The starting design is a 79-residue minibinder modelled against bacterial phosphopantetheine adenylyltransferase. It lays a strand alongside a target strand and rests a helix on either side.

Target sequence: MSRKAVYAGSFDPITNSHLWMIEQGSRLFDELIVAIGQNPDKRYTFSLEERRRVLQASVEGLAGVTVDHFENRYLVEYARSQGAGYIVRAIRDTRDFEFERGMRHINQDLHPEITTVFLMPPRQIAEVSSSLVKGMVGPEGWQEVVQQYVPAPVFQLLKDWHGRS

Starting binder sequence: SDFDDLSFNEQVDVLFERIDELAEKHPKAGDKEHITILVLFIARDDPDYEDMLKTFKGLVREFREEDPNVVSAVIDLNN

Predicted structure:
């Protein structure tokens, strides 16, 4: 039977940490939807169009991977609507455990048939976040530093972003 | 162990067999149970292997204290 999963995030922007998760998810599942979750109350650095464009370019060539977005919905509701039996999430340390504890009741109440799979990334990968990457942009020599932490389409996005500031 | 000697695809098949077995044995909607799966992907020769394994086992224990329906696996990135 075909195994279908959702991996969701803001991807503002996608980093090499996200890409690692997507790569492993694509190896575990026959189909992986990488979904941009839009929260109407949250402000993002990059537009949905920009984030979707670089995300699509970054996952090009990965078998069974598709890109989507959803807004103003619980992740488990979106996953059910897409026929996914699985949700993939990163877990790195105790803070992640405490957050997942808080979300557990909602997931159980809404769609208990959907199974969450937690992947623990390597330490070096776990430390890379969109906020960290954005915070590295600006100082002299930043391009050589940041380039190591993001896919090539994202690096170009960050150069353009810096030029606008 | 026998699991550690399997190819990557065989390990994935075993993982999902375990998940399916657990899902069949446990009530879903009315009891509000949640099945948790944790996977550590790591190369056997990663210099952080022992520390990451220790952290992973700690996380598995914490999840099991919240909900006993936990499946865990360590998969060698080199398999």
């Amino acid at each position: 039977m075909s195994r279908k999963a959702v991996y969701a995030g803001s991807f503002d922007p996608i980093t090499n940490s996200h890409l690692w998760m997507i790569e492993q998810g694509s190896r575990l599942f026959d189909e992986l939807i990488v979904a941009i979750g839009q929260n109407p109350d949250k402000r993002y650095t990059f537009s949905l169009e920009e984030r979707r464009r670089v995300l699509q370019a970054s996952v090009e060539g990965l078998a069974g991977v598709t890109v989507d977005h959803f807004e103003n919905r619980y992740l488990v509701e979106y996953a059910r609507s897409q026929g996914a039996g699985y949700i993939v999430r990163a877990i790195r340390d105790t803070r992640d455990f405490e957050f997942e504890r808080g979300m557990r009741h909602i997931n159980q109440d809404l769609h208990p048939e959907i199974t969450t799979v937690f992947l623990m990334p390597p330490r070096q990968i776990a430390e890379v976040s969109s906020s960290l990457v954005k915070g590295m942009v600006g100082p002299e020599g930043w391009q050589e530093v940041v380039q190591q932490y993001v896919p090539a389409p994202v690096f170009q996005l960050l150069k353009d972003w810096h030029g606008r500031s | 162990s026998d699991f550690d000697d399997l190819s990557f695809n065989e390990q994935v098949d075993v993982l999902f067999e375990r998940i399916d077995e657990l899902a069949e044995k446990h009530p879903k909607a009315g009891d509000k149970e949640h099945i948790t799966i944790l996977v550590l992907f790591i190369a056997r020769d990663d210099p952080d292997y022992e520390d990451m394994l220790k952290t992973f086992k700690g996380l598995v224990r914490e999840f099991r204290e919240e909900d006993p329906n936990v499946v865990s696996a360590v998969i060698d990135l080199n398999n």

Binder I37 and V39 form backbone hydrogen bonds with target T116, F118 and M120. The binder's first helix brings F8, V12 and F16 against target R27, L28 and F29, while its second covers a largely nonpolar surface that includes target I91, F97 and M120. All structures and binding effects described here are computational estimates, still to be tested by experiment.

## Step 1: D67A

Binder loop residue D67 forms a salt bridge with target R104. With alanine in its place, predicted affinity decreases, so the start remains the running best. A67 only grazes the arginine, probably giving up an attraction with little in return.

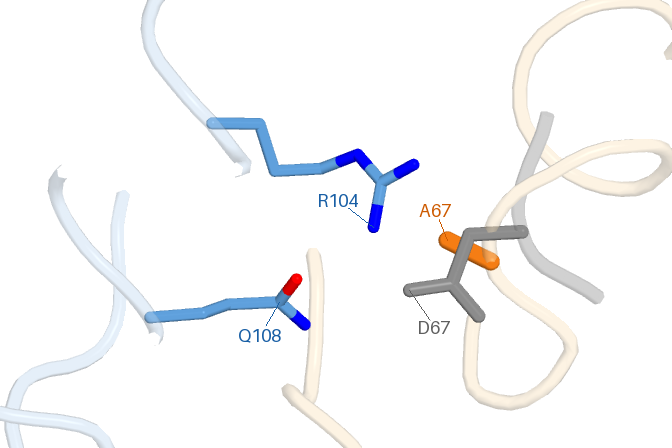
D67A near target R104 and Q108, with the old side chain gray, the new one orange and target residues blue. The close-ups each come from a single predicted structure, whose polar contacts are dashed; the text counts only contacts that most of the models share.

## Step 2: E62L/D67S

E62, in the binder's second helix, lies against target F97, and D67 pairs with target R104. Predicted affinity increases, and E62L/D67S becomes the running best. L62 touches target T94 and F97, while S67 has no lasting partner. Leucine plausibly suits the aromatic neighbor well enough to outweigh the lost salt bridge, though neither change is tested alone.

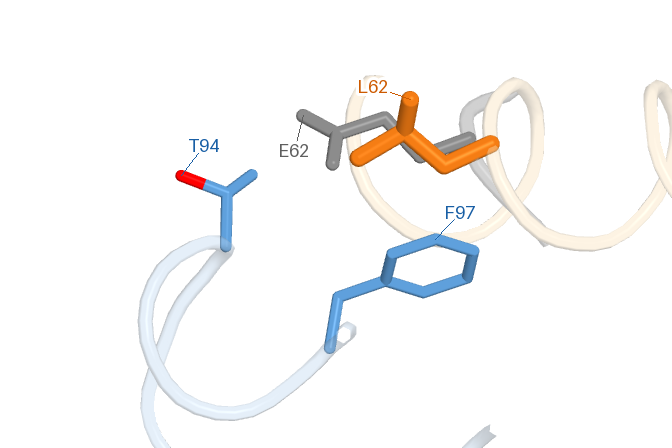
E62L beside target T94 and F97.

## Step 3: H34S/F41P

Binder H34 meets target Q108 from a loop, and strand residue F41 nestles among target W20, Q24, L28 and L119. Predicted affinity holds steady, and the pair is not kept. S34 touches target Q108 and P112, while P41 retains only target W20. The contacts do not explain why so little is lost.

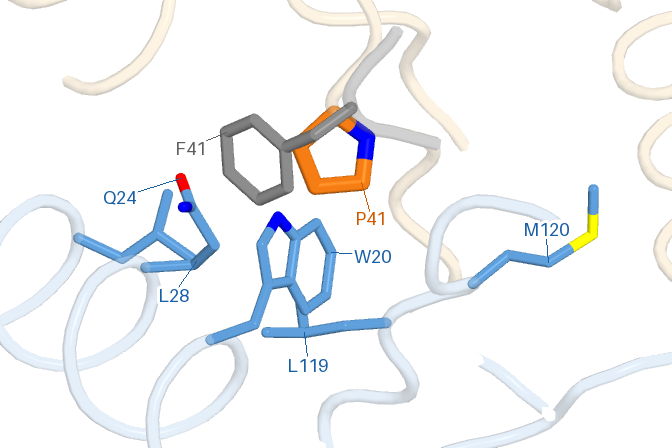
F41P among target W20, Q24, L28 and L119.

## Step 4: M52E/F63Q

In the binder's second helix, M52 contacts target M120, P122 and R123, and F63 contacts target I91, F97, R104 and F118. These changes decrease predicted affinity and are dropped. E52 loses target P122, while Q63 keeps target F97 and hydrogen-bonds to target R101. Polar side chains probably cover this greasy surface less well.

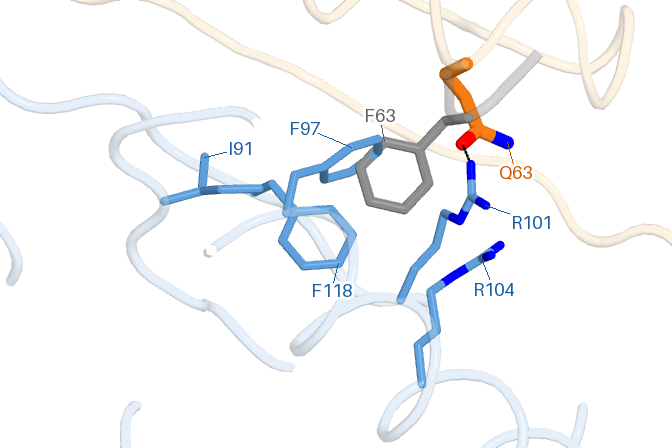
F63Q with target I91, F97, R101 and F118.

## Step 5: F16Y/E66R

Binder F16 sits against target R3, F29 and Y86, and E66, on the second helix, pairs with target R101. Predicted affinity decreases sharply. The binder adopts a different pose, with Y16 beside target M120 through R123 and R66 paired with target D30. The added hydroxyl, the charge reversal or both may disfavor the original arrangement.

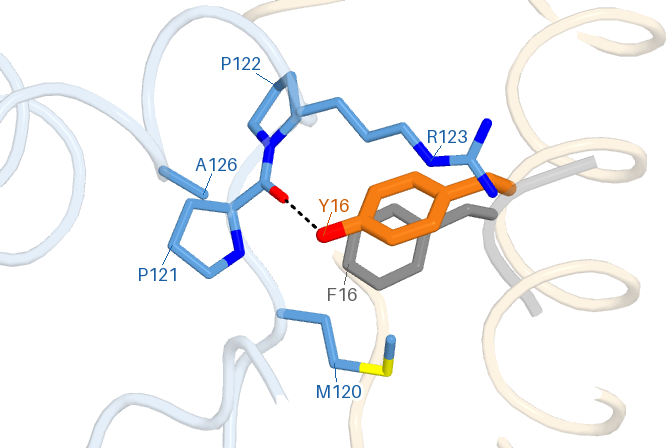
F16Y near target M120, P121, P122 and R123, with the old binder overlaid on the new pose.

## Step 6: E66W

Tryptophan replaces binder E66, the salt-bridge partner of target R101. Predicted affinity is essentially unchanged, so glutamate stays. W66 lies against target R101 and R104, where contact between its ring and the arginines may offset the missing charge pair.

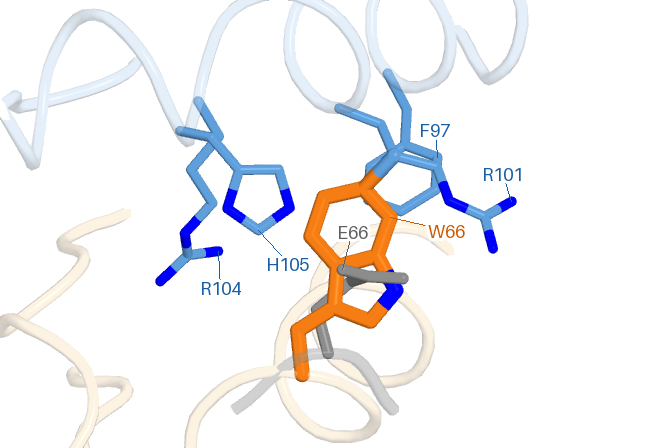
E66W beside target F97, R101, R104 and H105.

## Step 7: F16D/L59I

Binder F16 touches target R3, F29 and Y86, while L59 reaches target I91, D93 and T94 from the second helix. A large decrease in predicted affinity follows. The pose shifts, D16 makes only a salt bridge with target R3, and I59 retains only target D93. Reduced nonpolar contact on either helix could be responsible.

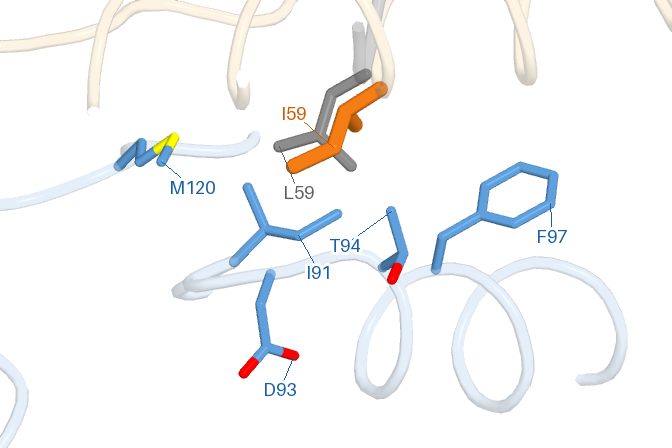
L59I near target I91, D93 and T94.

## Step 8: L59Y/L62Y

Binder L59 and L62 together cover target I91, D93, T94 and F97. With both changed to tyrosine, predicted affinity stays level, and the leucines are retained. Y59 contacts target I91, F97 and M120 and hydrogen-bonds to the backbone of target T94. Y62 touches target F97 and hydrogen-bonds to target R101. The patch apparently accommodates larger rings without rewarding them.

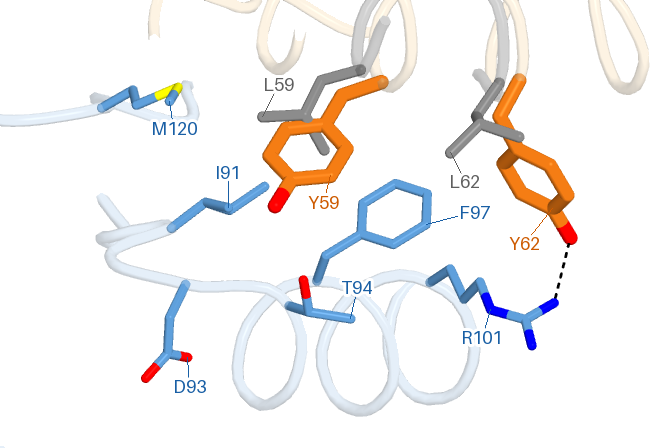
L59Y/L62Y with target I91, T94, F97, R101 and M120.

## Step 9: F41S

Serine replaces the ring of binder F41, which lies among target W20, Q24, L28 and L119. Predicted affinity hardly moves, and the running best stands. S41 touches target W20 and hydrogen-bonds to target Q24. Since proline is also tolerated, the ring seems to contribute less than its contacts suggest.

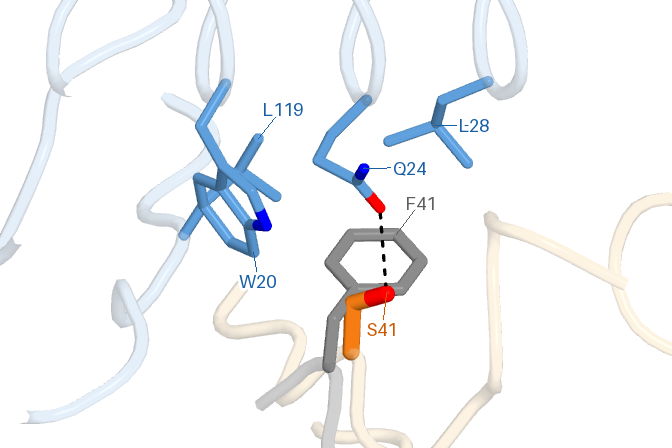
F41S among target W20, Q24, L28 and L119.

## Step 10: K28V/D51W

In the running best, loop residue K28 touches target E113, and D51 on the second helix pairs with target R123. Predicted affinity is about the same, so neither change is adopted. V28 meets target P112 and E113. W51 leans on target R123, which gains a possibly compensating salt bridge with binder D48.

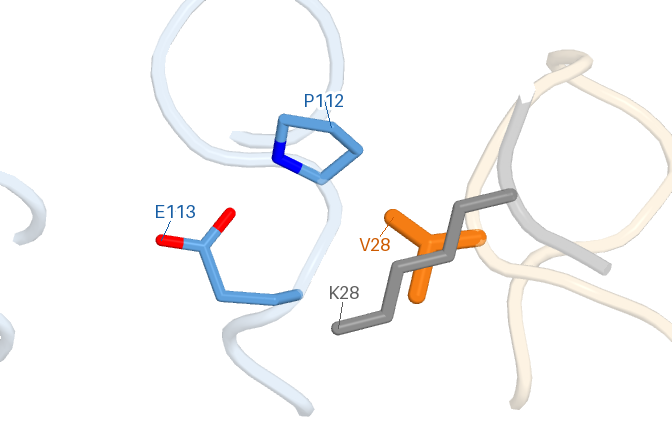
K28V beside target P112 and E113.

## Step 11: L40Y/L59A

Binder strand residue L40 rests on target M120, and L59 on target I91, D93 and T94. Predicted affinity decreases steeply. Y40 still meets target M120, but A59 touches only target F97, and binder M52 and T55 also lose contacts. A gap left by alanine or crowding by tyrosine could unsettle the second helix.

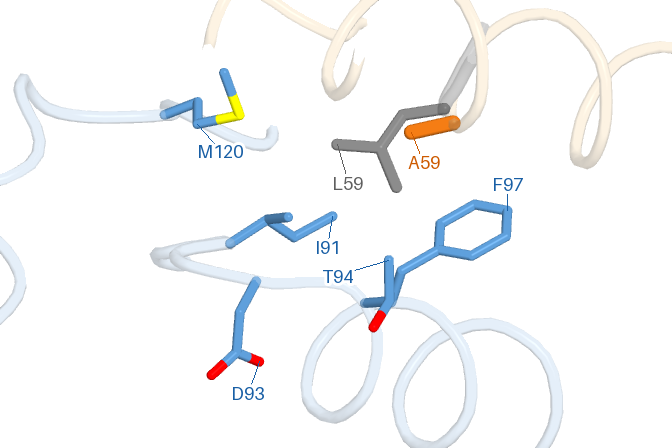
L59A with target I91, D93, T94 and F97.

## Step 12: F16H/I37K

Binder F16 adjoins target R3, F29 and Y86, while the I37 side chain contacts target T115 and V117. Changing both greatly decreases predicted affinity. H16 hydrogen-bonds to target R3 and the backbone of target L28 but loses target Y86. K37 keeps only the backbone bond to target T116. Both sites may prefer nonpolar groups, although their effects cannot be separated.

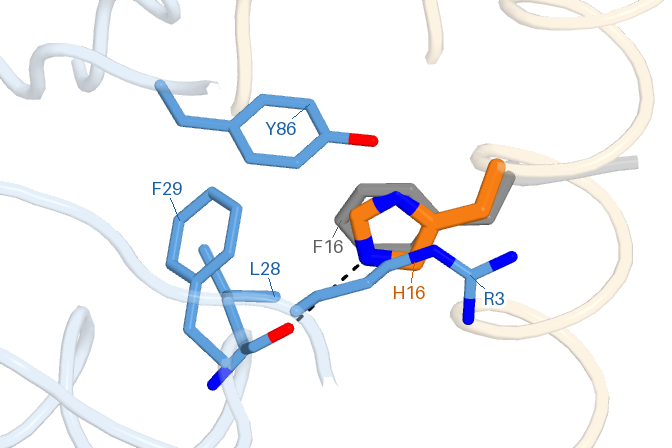
F16H among target R3, L28, F29 and Y86.

## Step 13: T55W

T55, on the binder's second helix, touches target D93 and M120 and hydrogen-bonds to target R123. Predicted affinity decreases with tryptophan. W55 merely brushes target R92 and R123, and binder L59 and L62 lose target T94, suggesting that the ring is too bulky for threonine's place.

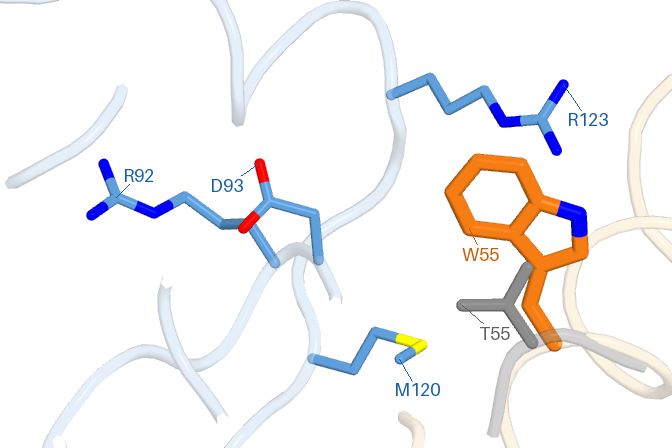
T55W near target R92, D93, M120 and R123.

## Step 14: D13H

D13, on the binder's first helix, has only glancing contact with target R3. Histidine leaves predicted affinity much as it is, and the design from step 2 remains the running best. H13 finds no consistent partner, as might be expected of a peripheral position.

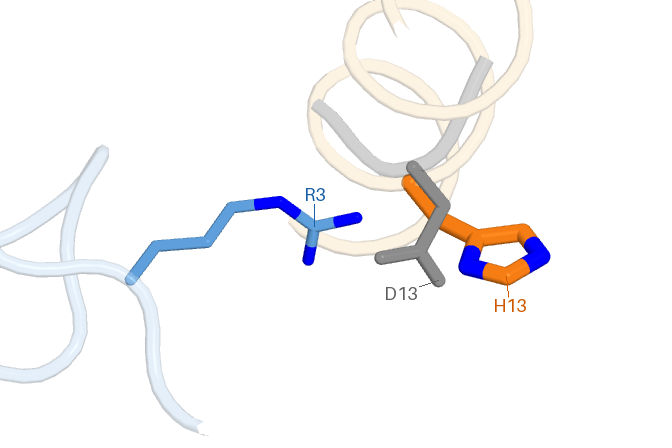
D13H near target R3.

## Step 15: I37V

Binder I37 lies against target T115 and V117 within the strand pairing. On shortening it to valine, predicted affinity increases, and the change joins the running best. V37 keeps target V117 and the backbone bonds to target T116 and F118. Binder H34 gains hydrogen bonds to target Q108, I114 and T116, though binder V39 loses its bond to target M120. A smaller side chain that is still nonpolar and strand-favoring may let the adjoining loop settle closer.

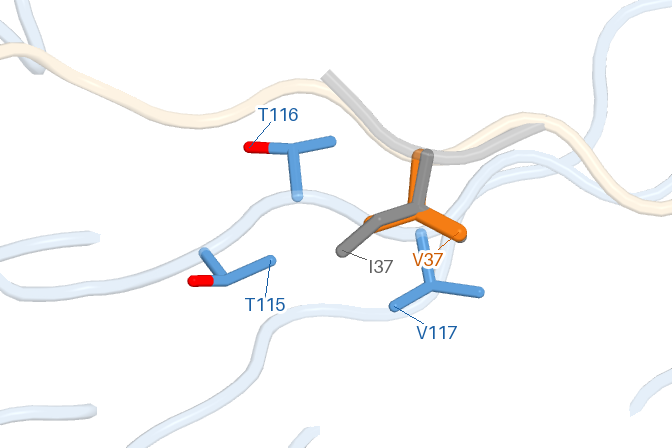
I37V beside target T115, T116 and V117.

## Step 16: H34S/F41P

Binder H34 now touches target R104, N107, Q108 and T115 besides making its new hydrogen bonds, and F41 still meets target W20, Q24, L28 and L119. In this setting, the pair brings no clear change in predicted affinity and is set aside. S34 hydrogen-bonds to target Q108, and P41 touches only target W20. Binder V39 regains its backbone bond to target M120 as binder I35 loses one to target T116, perhaps an even exchange.

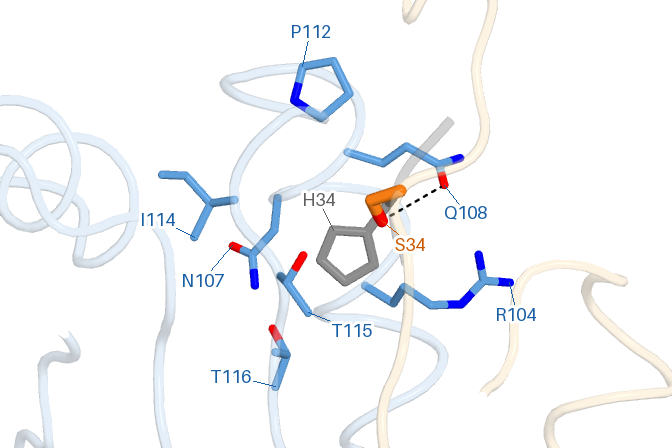
H34S with target R104, N107, Q108 and P112.

## Step 17: H34S

Serine alone replaces binder H34, with its hydrogen bonds to target Q108, I114 and T116. Predicted affinity remains similar, and histidine stays. S34 hydrogen-bonds to target Q108 and touches target P112. The histidine's wider network thus appears dispensable and is unlikely by itself to explain the gain from I37V.

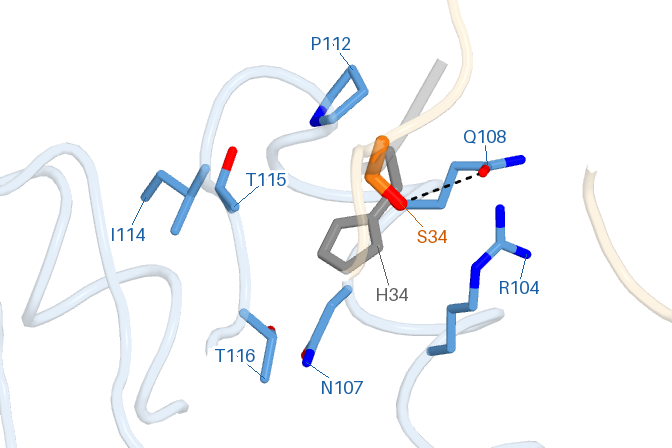
H34S near target Q108, P112, I114 and T116.

## The final design and what the target favors

The best design overall is that of step 15, carrying I37V/E62L/D67S. Its predicted affinity is far higher than that of the start, and its interface is modelled with confidence.

Final binder sequence: SDFDDLSFNEQVDVLFERIDELAEKHPKAGDKEHITVLVLFIARDDPDYEDMLKTFKGLVRLFREESPNVVSAVIDLNN

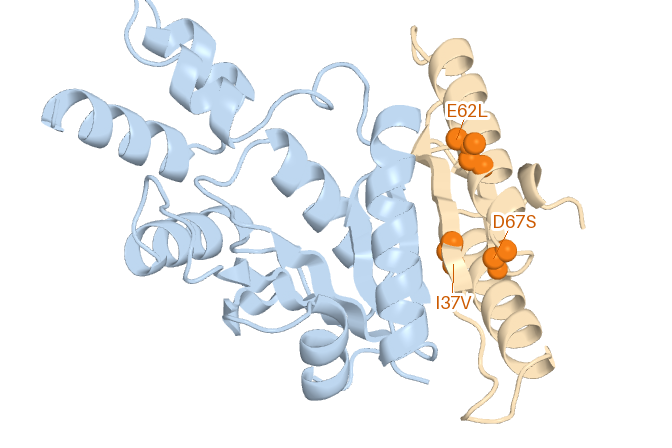
The final complex, with the target pale blue, the binder pale orange and side chains that differ from the start as orange spheres.

The predictions favor a binder strand paired with target T116 and F118, flanked by helices with largely nonpolar faces. At binder position 37 they prefer valine to isoleucine, the only gain traced to a single change. They also favor phenylalanine at binder position 16, and binder M52, L59, L62 and F63 over the surface around target I91, F97 and M120, though this evidence comes from paired changes. Compact threonine suits binder position 55 better than tryptophan.

Binder positions 13, 28, 34, 41 and 51 tolerate the replacements tried, as do positions 59 and 62 with tyrosine and position 66 with tryptophan. The predictions argue against making the central nonpolar contacts polar or charged, forcing bulk into position 55, or giving up the salt bridge to target R104 without a compensating change. Extra hydrogen bonds alone are no assurance of higher predicted affinity.